The starting design is a helical minibinder of 87 residues, set against a DUF4286 family protein from the Bacteroidota/Chlorobiota group.

Target: MTIYEVTINIQQDAATEYEAWLREHIGQMLQLQGFLSATWTTAEEAEGGTVTHCVHYFLRDRDALQHYFLHHAEAMRQEGVRLFGGKFTATRRVLNVKEQW

Starting binder: NFSKEEAVEEIKARAEQVMKEFSAEKKVAEEVLRILEEAFESSKVENPSEKIINALVNAAEAFIADPEKFSADKFRDILKEQLEENQ

Co-folded model of the target and the binder:
Amino acid sequence: MTIYEVTINIQQDAATEYEAWLREHIGQMLQLQGFLSATWTTAEEAEGGTVTHCVHYFLRDRDALQHYFLHHAEAMRQEGVRLFGGKFTATRRVLNVKEQW
Amino acid sequence: NFSKEEAVEEIKARAEQVMKEFSAEKKVAEEVLRILEEAFESSKVENPSEKIINALVNAAEAFIADPEKFSADKFRDILKEQLEENQ
């Protein structure tokens, strides 16, 4: 099992609109081949005027995630850039599940 | 559609943003940009659509996200396939 982690810091003035969009975006991602589930978390930022969202997408394996990158990723990324460009930053990681308790 | 020069700049800009988001190492970043430029310039595509731009950036993202699984030759092969499918 592979985790695709997306961490977004969104400016406070777009936070409500971004949250509504992200909920629908996650639903779209989960319709794609090889996406099993998602966990959506937030963090409180004491200073800095941003809201942090972290989504962990659980995929069957690394080949399924590679298929996503090859066929869907840029279009999905550009949708967020088009709607919220200039108001957010993103970081992304691929994680391998070693153990789960 | 983009001019060829605009397309090269757009592809490089998008790939650079992807590399930033994945915290790609400098060696990987330099190799990605060189390979993208070489593949596109050697193709017959003169006025690429957004679809072609997306396809090339998608291939770069797959490589950037997992450079140990891809070789540079596999990356080049995927780029060639994408360019042929979108001509």

The binder's first helix reaches the target's strands: E21 pairs backbone to backbone with target R92 and forms a salt bridge to it, while F22 rests against target Y4, F69 and R92. The third helix lies along target F69, L70 and E74, and the following loop meets target R62, D63 and Q66. All structures and binding effects here are predicted by computation, not measured in a laboratory. Mutations always refer to the binder, and each variant is built on and compared with the best design so far.

We begin with M19A+K69Y. M19, in the first helix, has no lasting target contact, and K69, in the loop, forms a salt bridge with target D63. The modelled interaction gets stronger, and both mutations are kept. The tyrosine hydrogen-bonds to D63 and lies against target R62, D63 and Q66. This broader contact probably helps, though an indirect effect of A19 cannot be excluded.

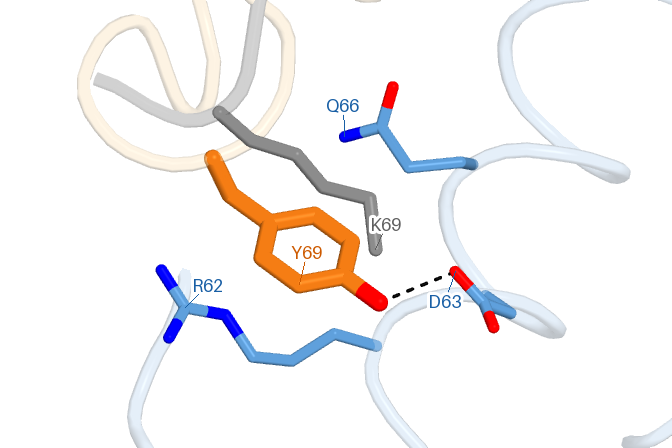
K69Y beside target R62, D63 and Q66, with the old side chain gray, the new one orange and target residues blue. Only one of the repeated predictions is pictured each time, with dashes for its possible hydrogen bonds; the description keeps to bonds found in a majority of the models.

E61D+A65Y changes two third-helix residues that touch target F69, with E61 also bridging to target R77. The result is a weaker modelled interaction. D61 keeps both contacts but sits near the like charge of target E74, while Y65 reaches target R62, L65, F69 and V94. Charge repulsion or crowding may outweigh the added contact.

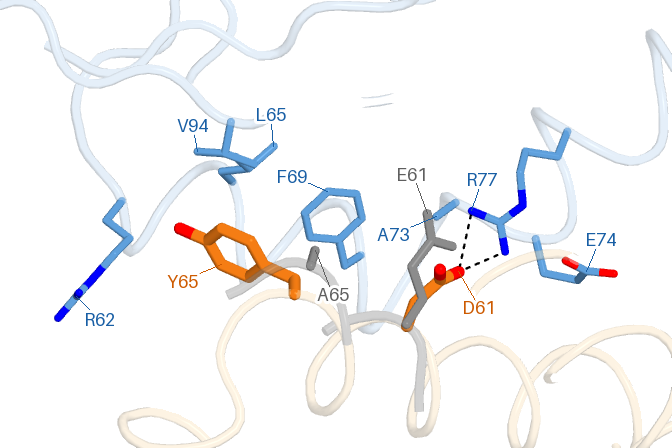
E61D+A65Y with target R62, L65, F69, A73, E74, R77 and V94.

In E21G+A65K, the old glutamate touches target A90 and R92, and the alanine touches target F69. The modelled interaction becomes much weaker, with no reliable placement of the binder. Either the lost salt bridge or a long, charged side chain beside F69 could be responsible.

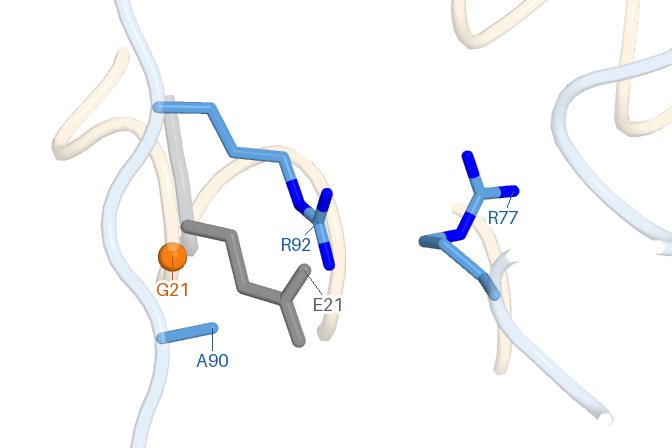
E21G overlaid on the earlier design's pose, with target R77, A90 and R92.

A65I alters only the alanine facing target F69. This greatly weakens the modelled interaction and leaves the binding position uncertain. Isoleucine branches close to the backbone, so it probably fits this close approach poorly. Size alone is not the explanation, since the variant with tyrosine here still docks.

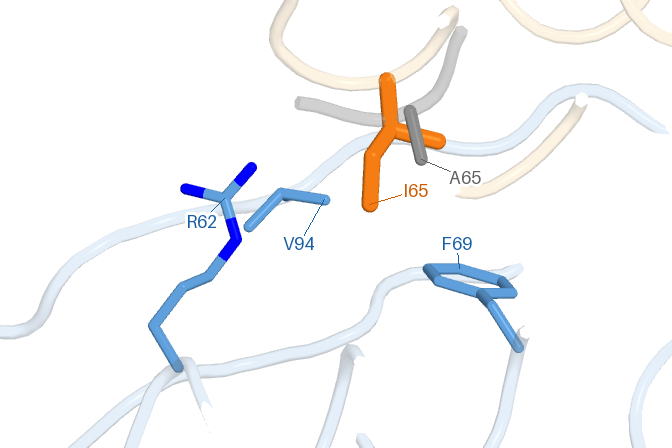
A65I with target R62, F69 and V94.

Next comes N58Q+E61D. N58, in the third helix, touches target F69 and L70 and hydrogen-bonds to the backbone of target L70 and E74; E61 meets target F69 and R77. The modelled interaction weakens. Q58 keeps the bond to L70 but loses the one to E74, and neither new residue touches F69. The original lengths seem to fit better, although the two effects cannot be separated.

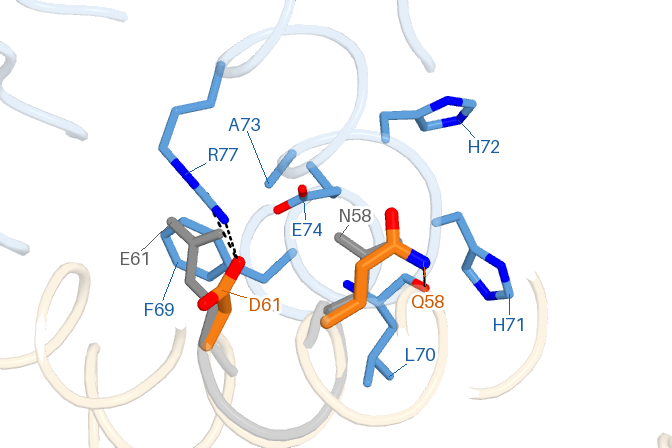
N58Q+E61D with target F69, L70, H71, H72, A73, E74 and R77.

E21A+E61K replaces two glutamates that form salt bridges with target R92 and R77, respectively. Here the modelled interaction is far weaker, and no dependable arrangement emerges. Removing both acidic partners of these arginines is a plausible cause.

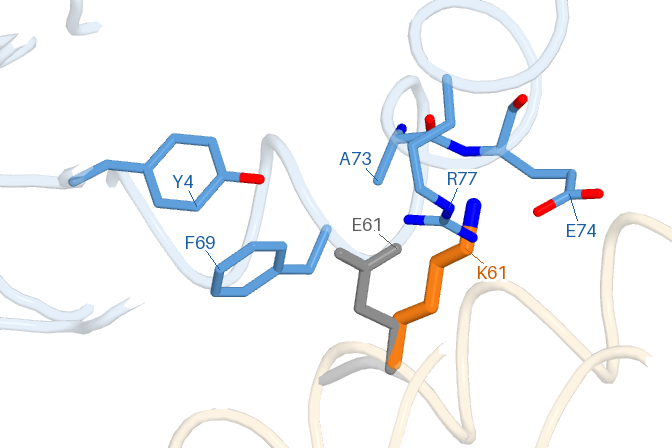
E61K overlaid on the earlier design's pose, with target Y4, F69, A73, E74 and R77.

E21N+A65V revisits the residues facing target R92 and F69. The modelled interaction weakens sharply, and the binder cannot be placed with confidence. Asparagine lacks the charge for a salt bridge, and valine branches like isoleucine, so both are suspects.

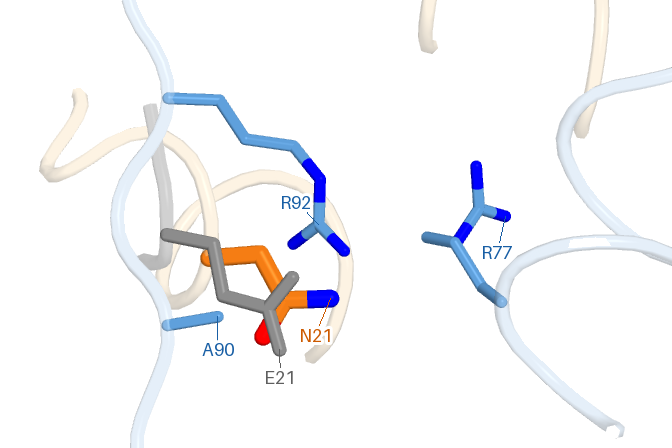
E21N with target R77, A90 and R92.

F70M changes a loop residue lying against target Q66 and L70. The modelled interaction strengthens, and M70 is carried forward. Methionine only grazes Q66, while binder V18 and E21 gain packing against target R77 and R92, and binder E61 loses its bridge to R77. A flexible side chain may let the binder settle differently, but the local contacts do not explain the gain.

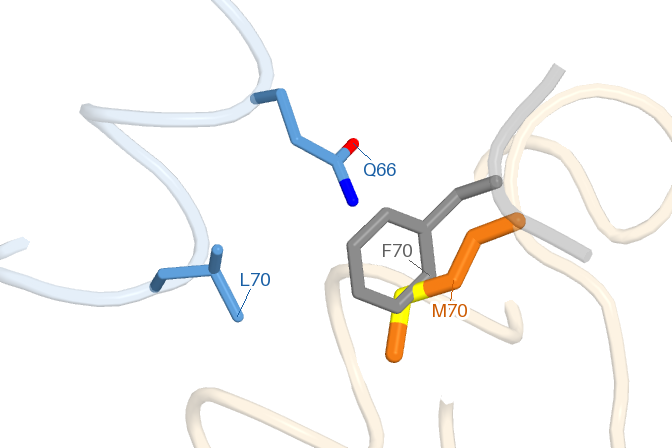
F70M with target Q66 and L70.

Now consider N54A+Q82R. N54, in the third helix, touches target E74, and Q82, in the fourth, has no persistent contact. This pair gives a stronger modelled interaction and joins the best design so far. A54 still touches E74, and R82 hydrogen-bonds to the backbone of target L70. Arginine's reach may help, as may alanine's preference for helices.

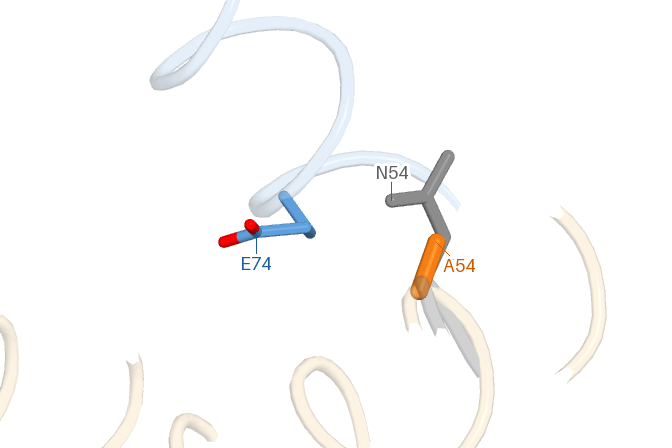
N54A with target E74.

K51E+R82Y changes a third-helix lysine with no regular target contact and the arginine bonded to target L70. The modelled interaction stays about the same, so the pair is not adopted. Neither new residue holds a contact with the target. The R82 hydrogen bond therefore looks dispensable, unless E51 somehow compensates.

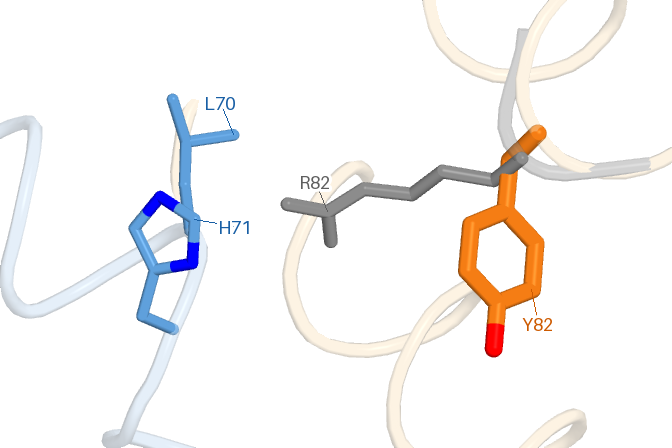
R82Y with target L70 and H71.

E21L replaces only the glutamate that touches target A90 and binds target R92 through both backbone and side chain. The modelled interaction gets much weaker. Leucine preserves the packing and the backbone hydrogen bond, but the salt bridge disappears, along with a few contacts elsewhere. This single mutation points to the negative charge as the important feature.

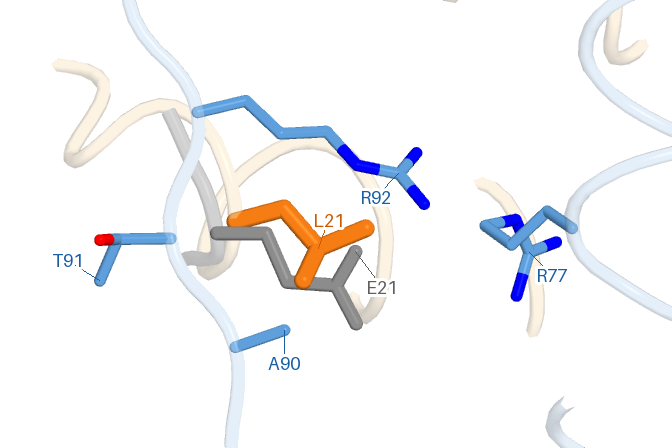
E21L with target R77, A90, T91 and R92.

R14Y+F22V changes the first helix, where R14 bridges to target E74 and F22 nestles against target Y4, F69 and R92. A far weaker modelled interaction follows, without a trustworthy docking position. Tyrosine cannot replace the positive charge, and valine probably cannot fill the ring's space, but their shares of the loss are unknown.

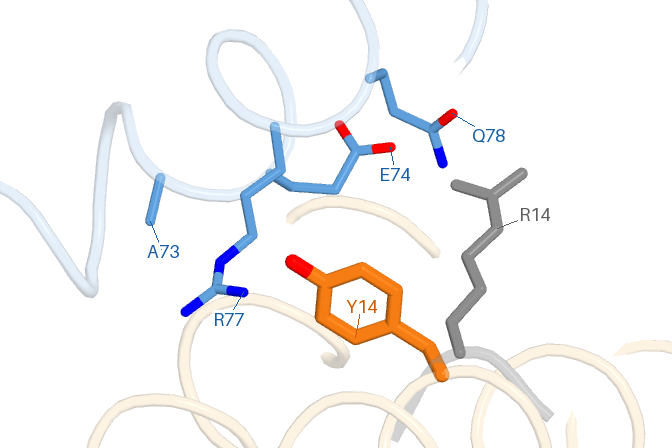
R14Y with target A73, E74, R77 and Q78.

In E21D+A62L, the glutamate is the partner of target R92, while the third-helix alanine touches target L70 and makes a backbone hydrogen bond to target Q66. The modelled interaction is greatly weakened, and the binder's placement becomes uncertain. Aspartate keeps the charge but may be too short, or leucine may crowd L70.

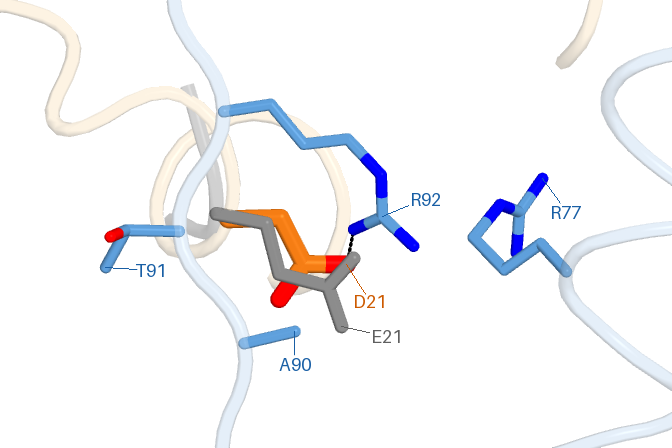
E21D with target R77, A90, T91 and R92.

R14N+D66Y replaces two salt-bridging residues, R14 facing target E74 and the loop's D66 facing target R62. The modelled interaction comes out weaker. N14 hydrogen-bonds to target Q78 instead, and Y66 just brushes R62. These neutral contacts apparently fail to repay the two lost charge pairs.

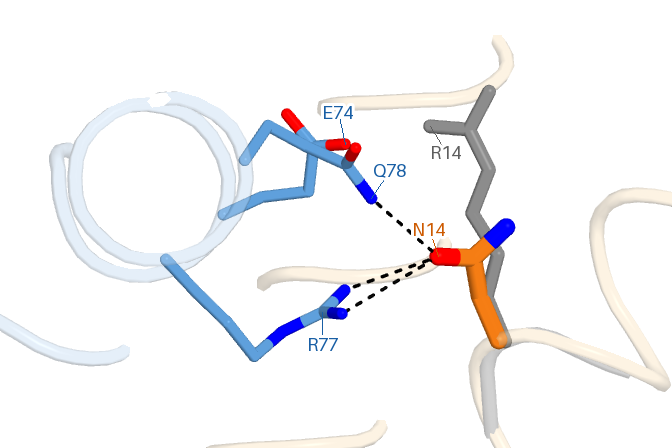
R14N with target E74, R77 and Q78.

E21R+R82A alters the partners of target R92 and the target L70 backbone. The modelled interaction becomes far weaker. R21 retains the backbone hydrogen bond but brings a positive charge next to R92, and A82 makes no lasting contact. Since an earlier variant tolerates losing R82, the charge reversal is the likelier cause.

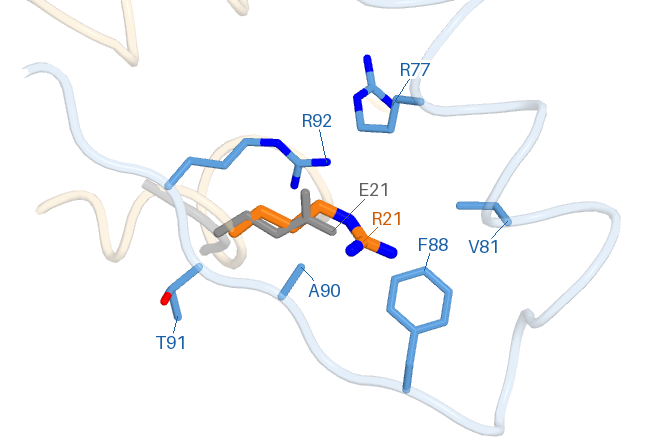
E21R with target R77, V81, F88, A90, T91 and R92.

Y69R replaces the loop tyrosine that covers target R62, D63 and Q66. There is little change in the modelled interaction, and tyrosine stays. Arginine forms a salt bridge with D63 but sits near the positive R62, which loses its bridge to binder D66. The gains and losses may cancel.

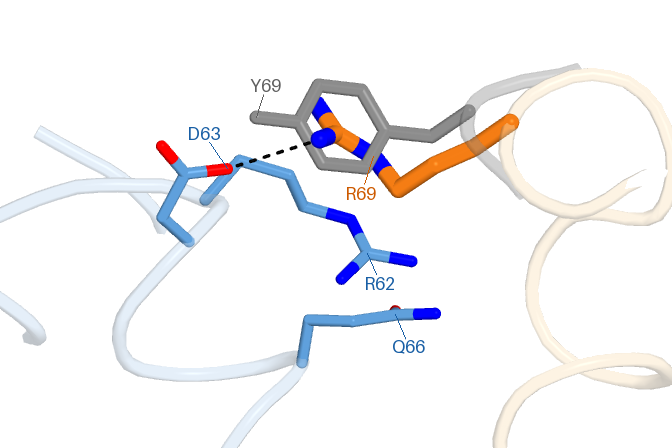
Y69R with target R62, D63 and Q66.

V18A+E21G shortens the first-helix residues resting on target R77 and on target A90 and R92. The modelled interaction weakens greatly. A18 scarcely reaches R77, and G21 keeps only the backbone bond to R92. Losing the salt bridge could account for this, as with leucine, though reduced packing and glycine's flexibility may contribute.

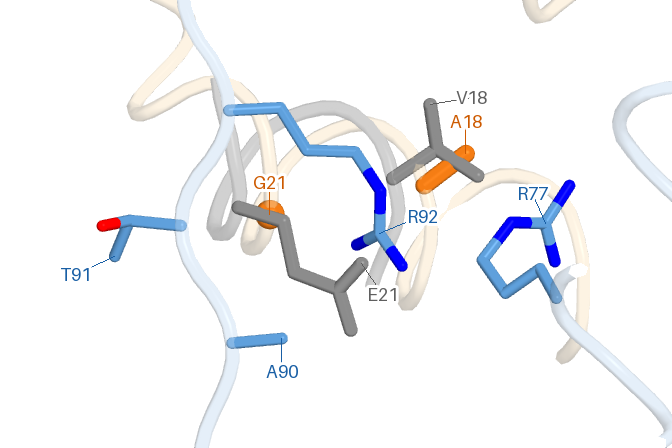
V18A+E21G with target R77, A90, T91 and R92.

Y69F+M70H changes the loop, where Y69 hydrogen-bonds to target D63 and M70 in the current model touches target L70. The modelled interaction is essentially unchanged, and neither mutation is kept. The phenylalanine still covers target R62, D63 and Q66, while H70 hydrogen-bonds to Q66. The tyrosine hydroxyl seems optional, or the histidine makes up for it.

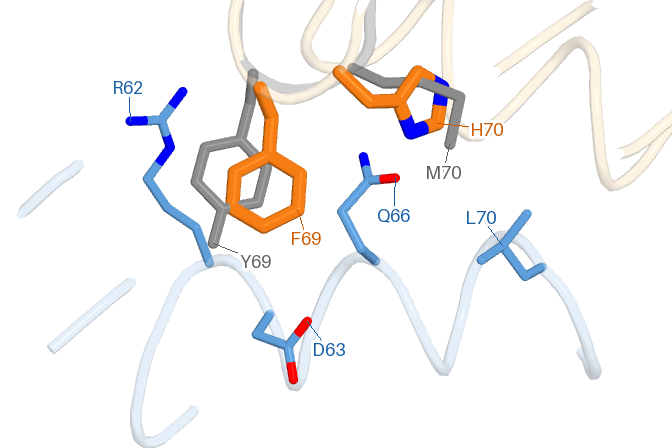
Y69F+M70H with target R62, D63, Q66 and L70.

In Q17T+E61R, the first-helix glutamine only skims target R77, while E61 touches target F69 and A73 near the like charge of target E74. The modelled interaction holds roughly steady, so the pair is set aside. T17 remains marginal. R61 keeps the packing and bridges to E74 but now lies near the positive R77, apparently trading one repulsion for another.

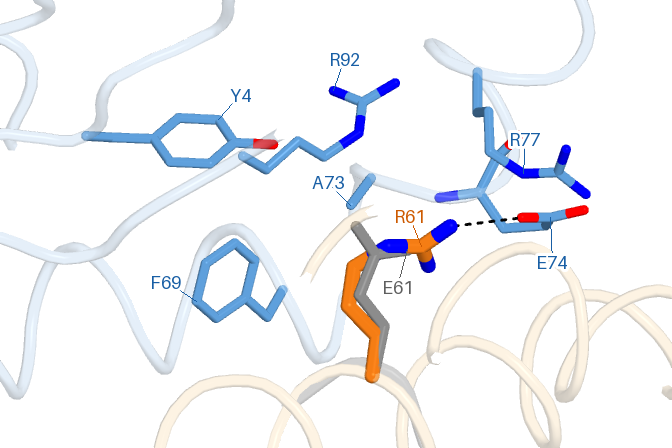
E61R with target Y4, F69, A73, E74, R77 and R92.

The best design overall carries M19A+N54A+K69Y+F70M+Q82R. Its modelled interaction is far stronger than the starting design's, and its interface is predicted with confidence.

Final binder: NFSKEEAVEEIKARAEQVAKEFSAEKKVAEEVLRILEEAFESSKVENPSEKIIAALVNAAEAFIADPEYMSADKFRDILKERLEENQ

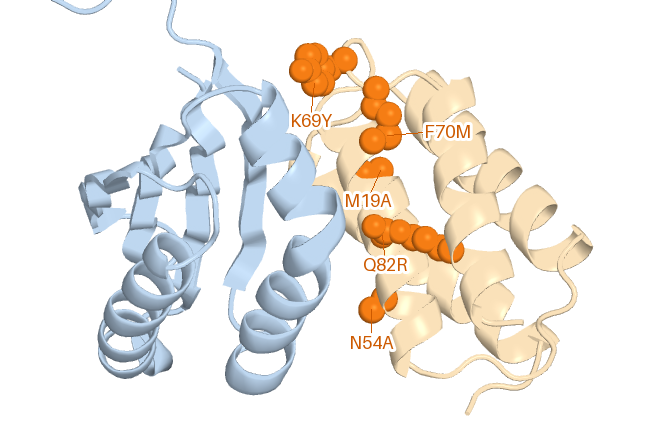
The final complex, with the target pale blue, the binder pale orange and side chains that differ from the start as orange spheres.

The predictions most clearly favor glutamate at binder position 21, facing target R92, and alanine at 65, against target F69. Every variant changing either fares worse, and single mutations argue specifically against leucine at 21 and branched isoleucine at 65. Evidence from paired mutations also favors keeping aromatic F22 against target Y4 and F69, asparagine at 58 for backbone hydrogen bonding, small A62 beside target L70, and the charges of R14 and D66 opposite target E74 and R62.

There is more freedom elsewhere. Position 61, between opposite target charges, accepts glutamate or arginine, while both variants containing aspartate have weaker modelled interactions. Position 69 accommodates an aromatic ring or arginine, position 70 favors methionine over phenylalanine, and A54 with R82 is a favorable pair. The predicted gains come from the loop and margins, with the central charge pairing and close helix packing left intact.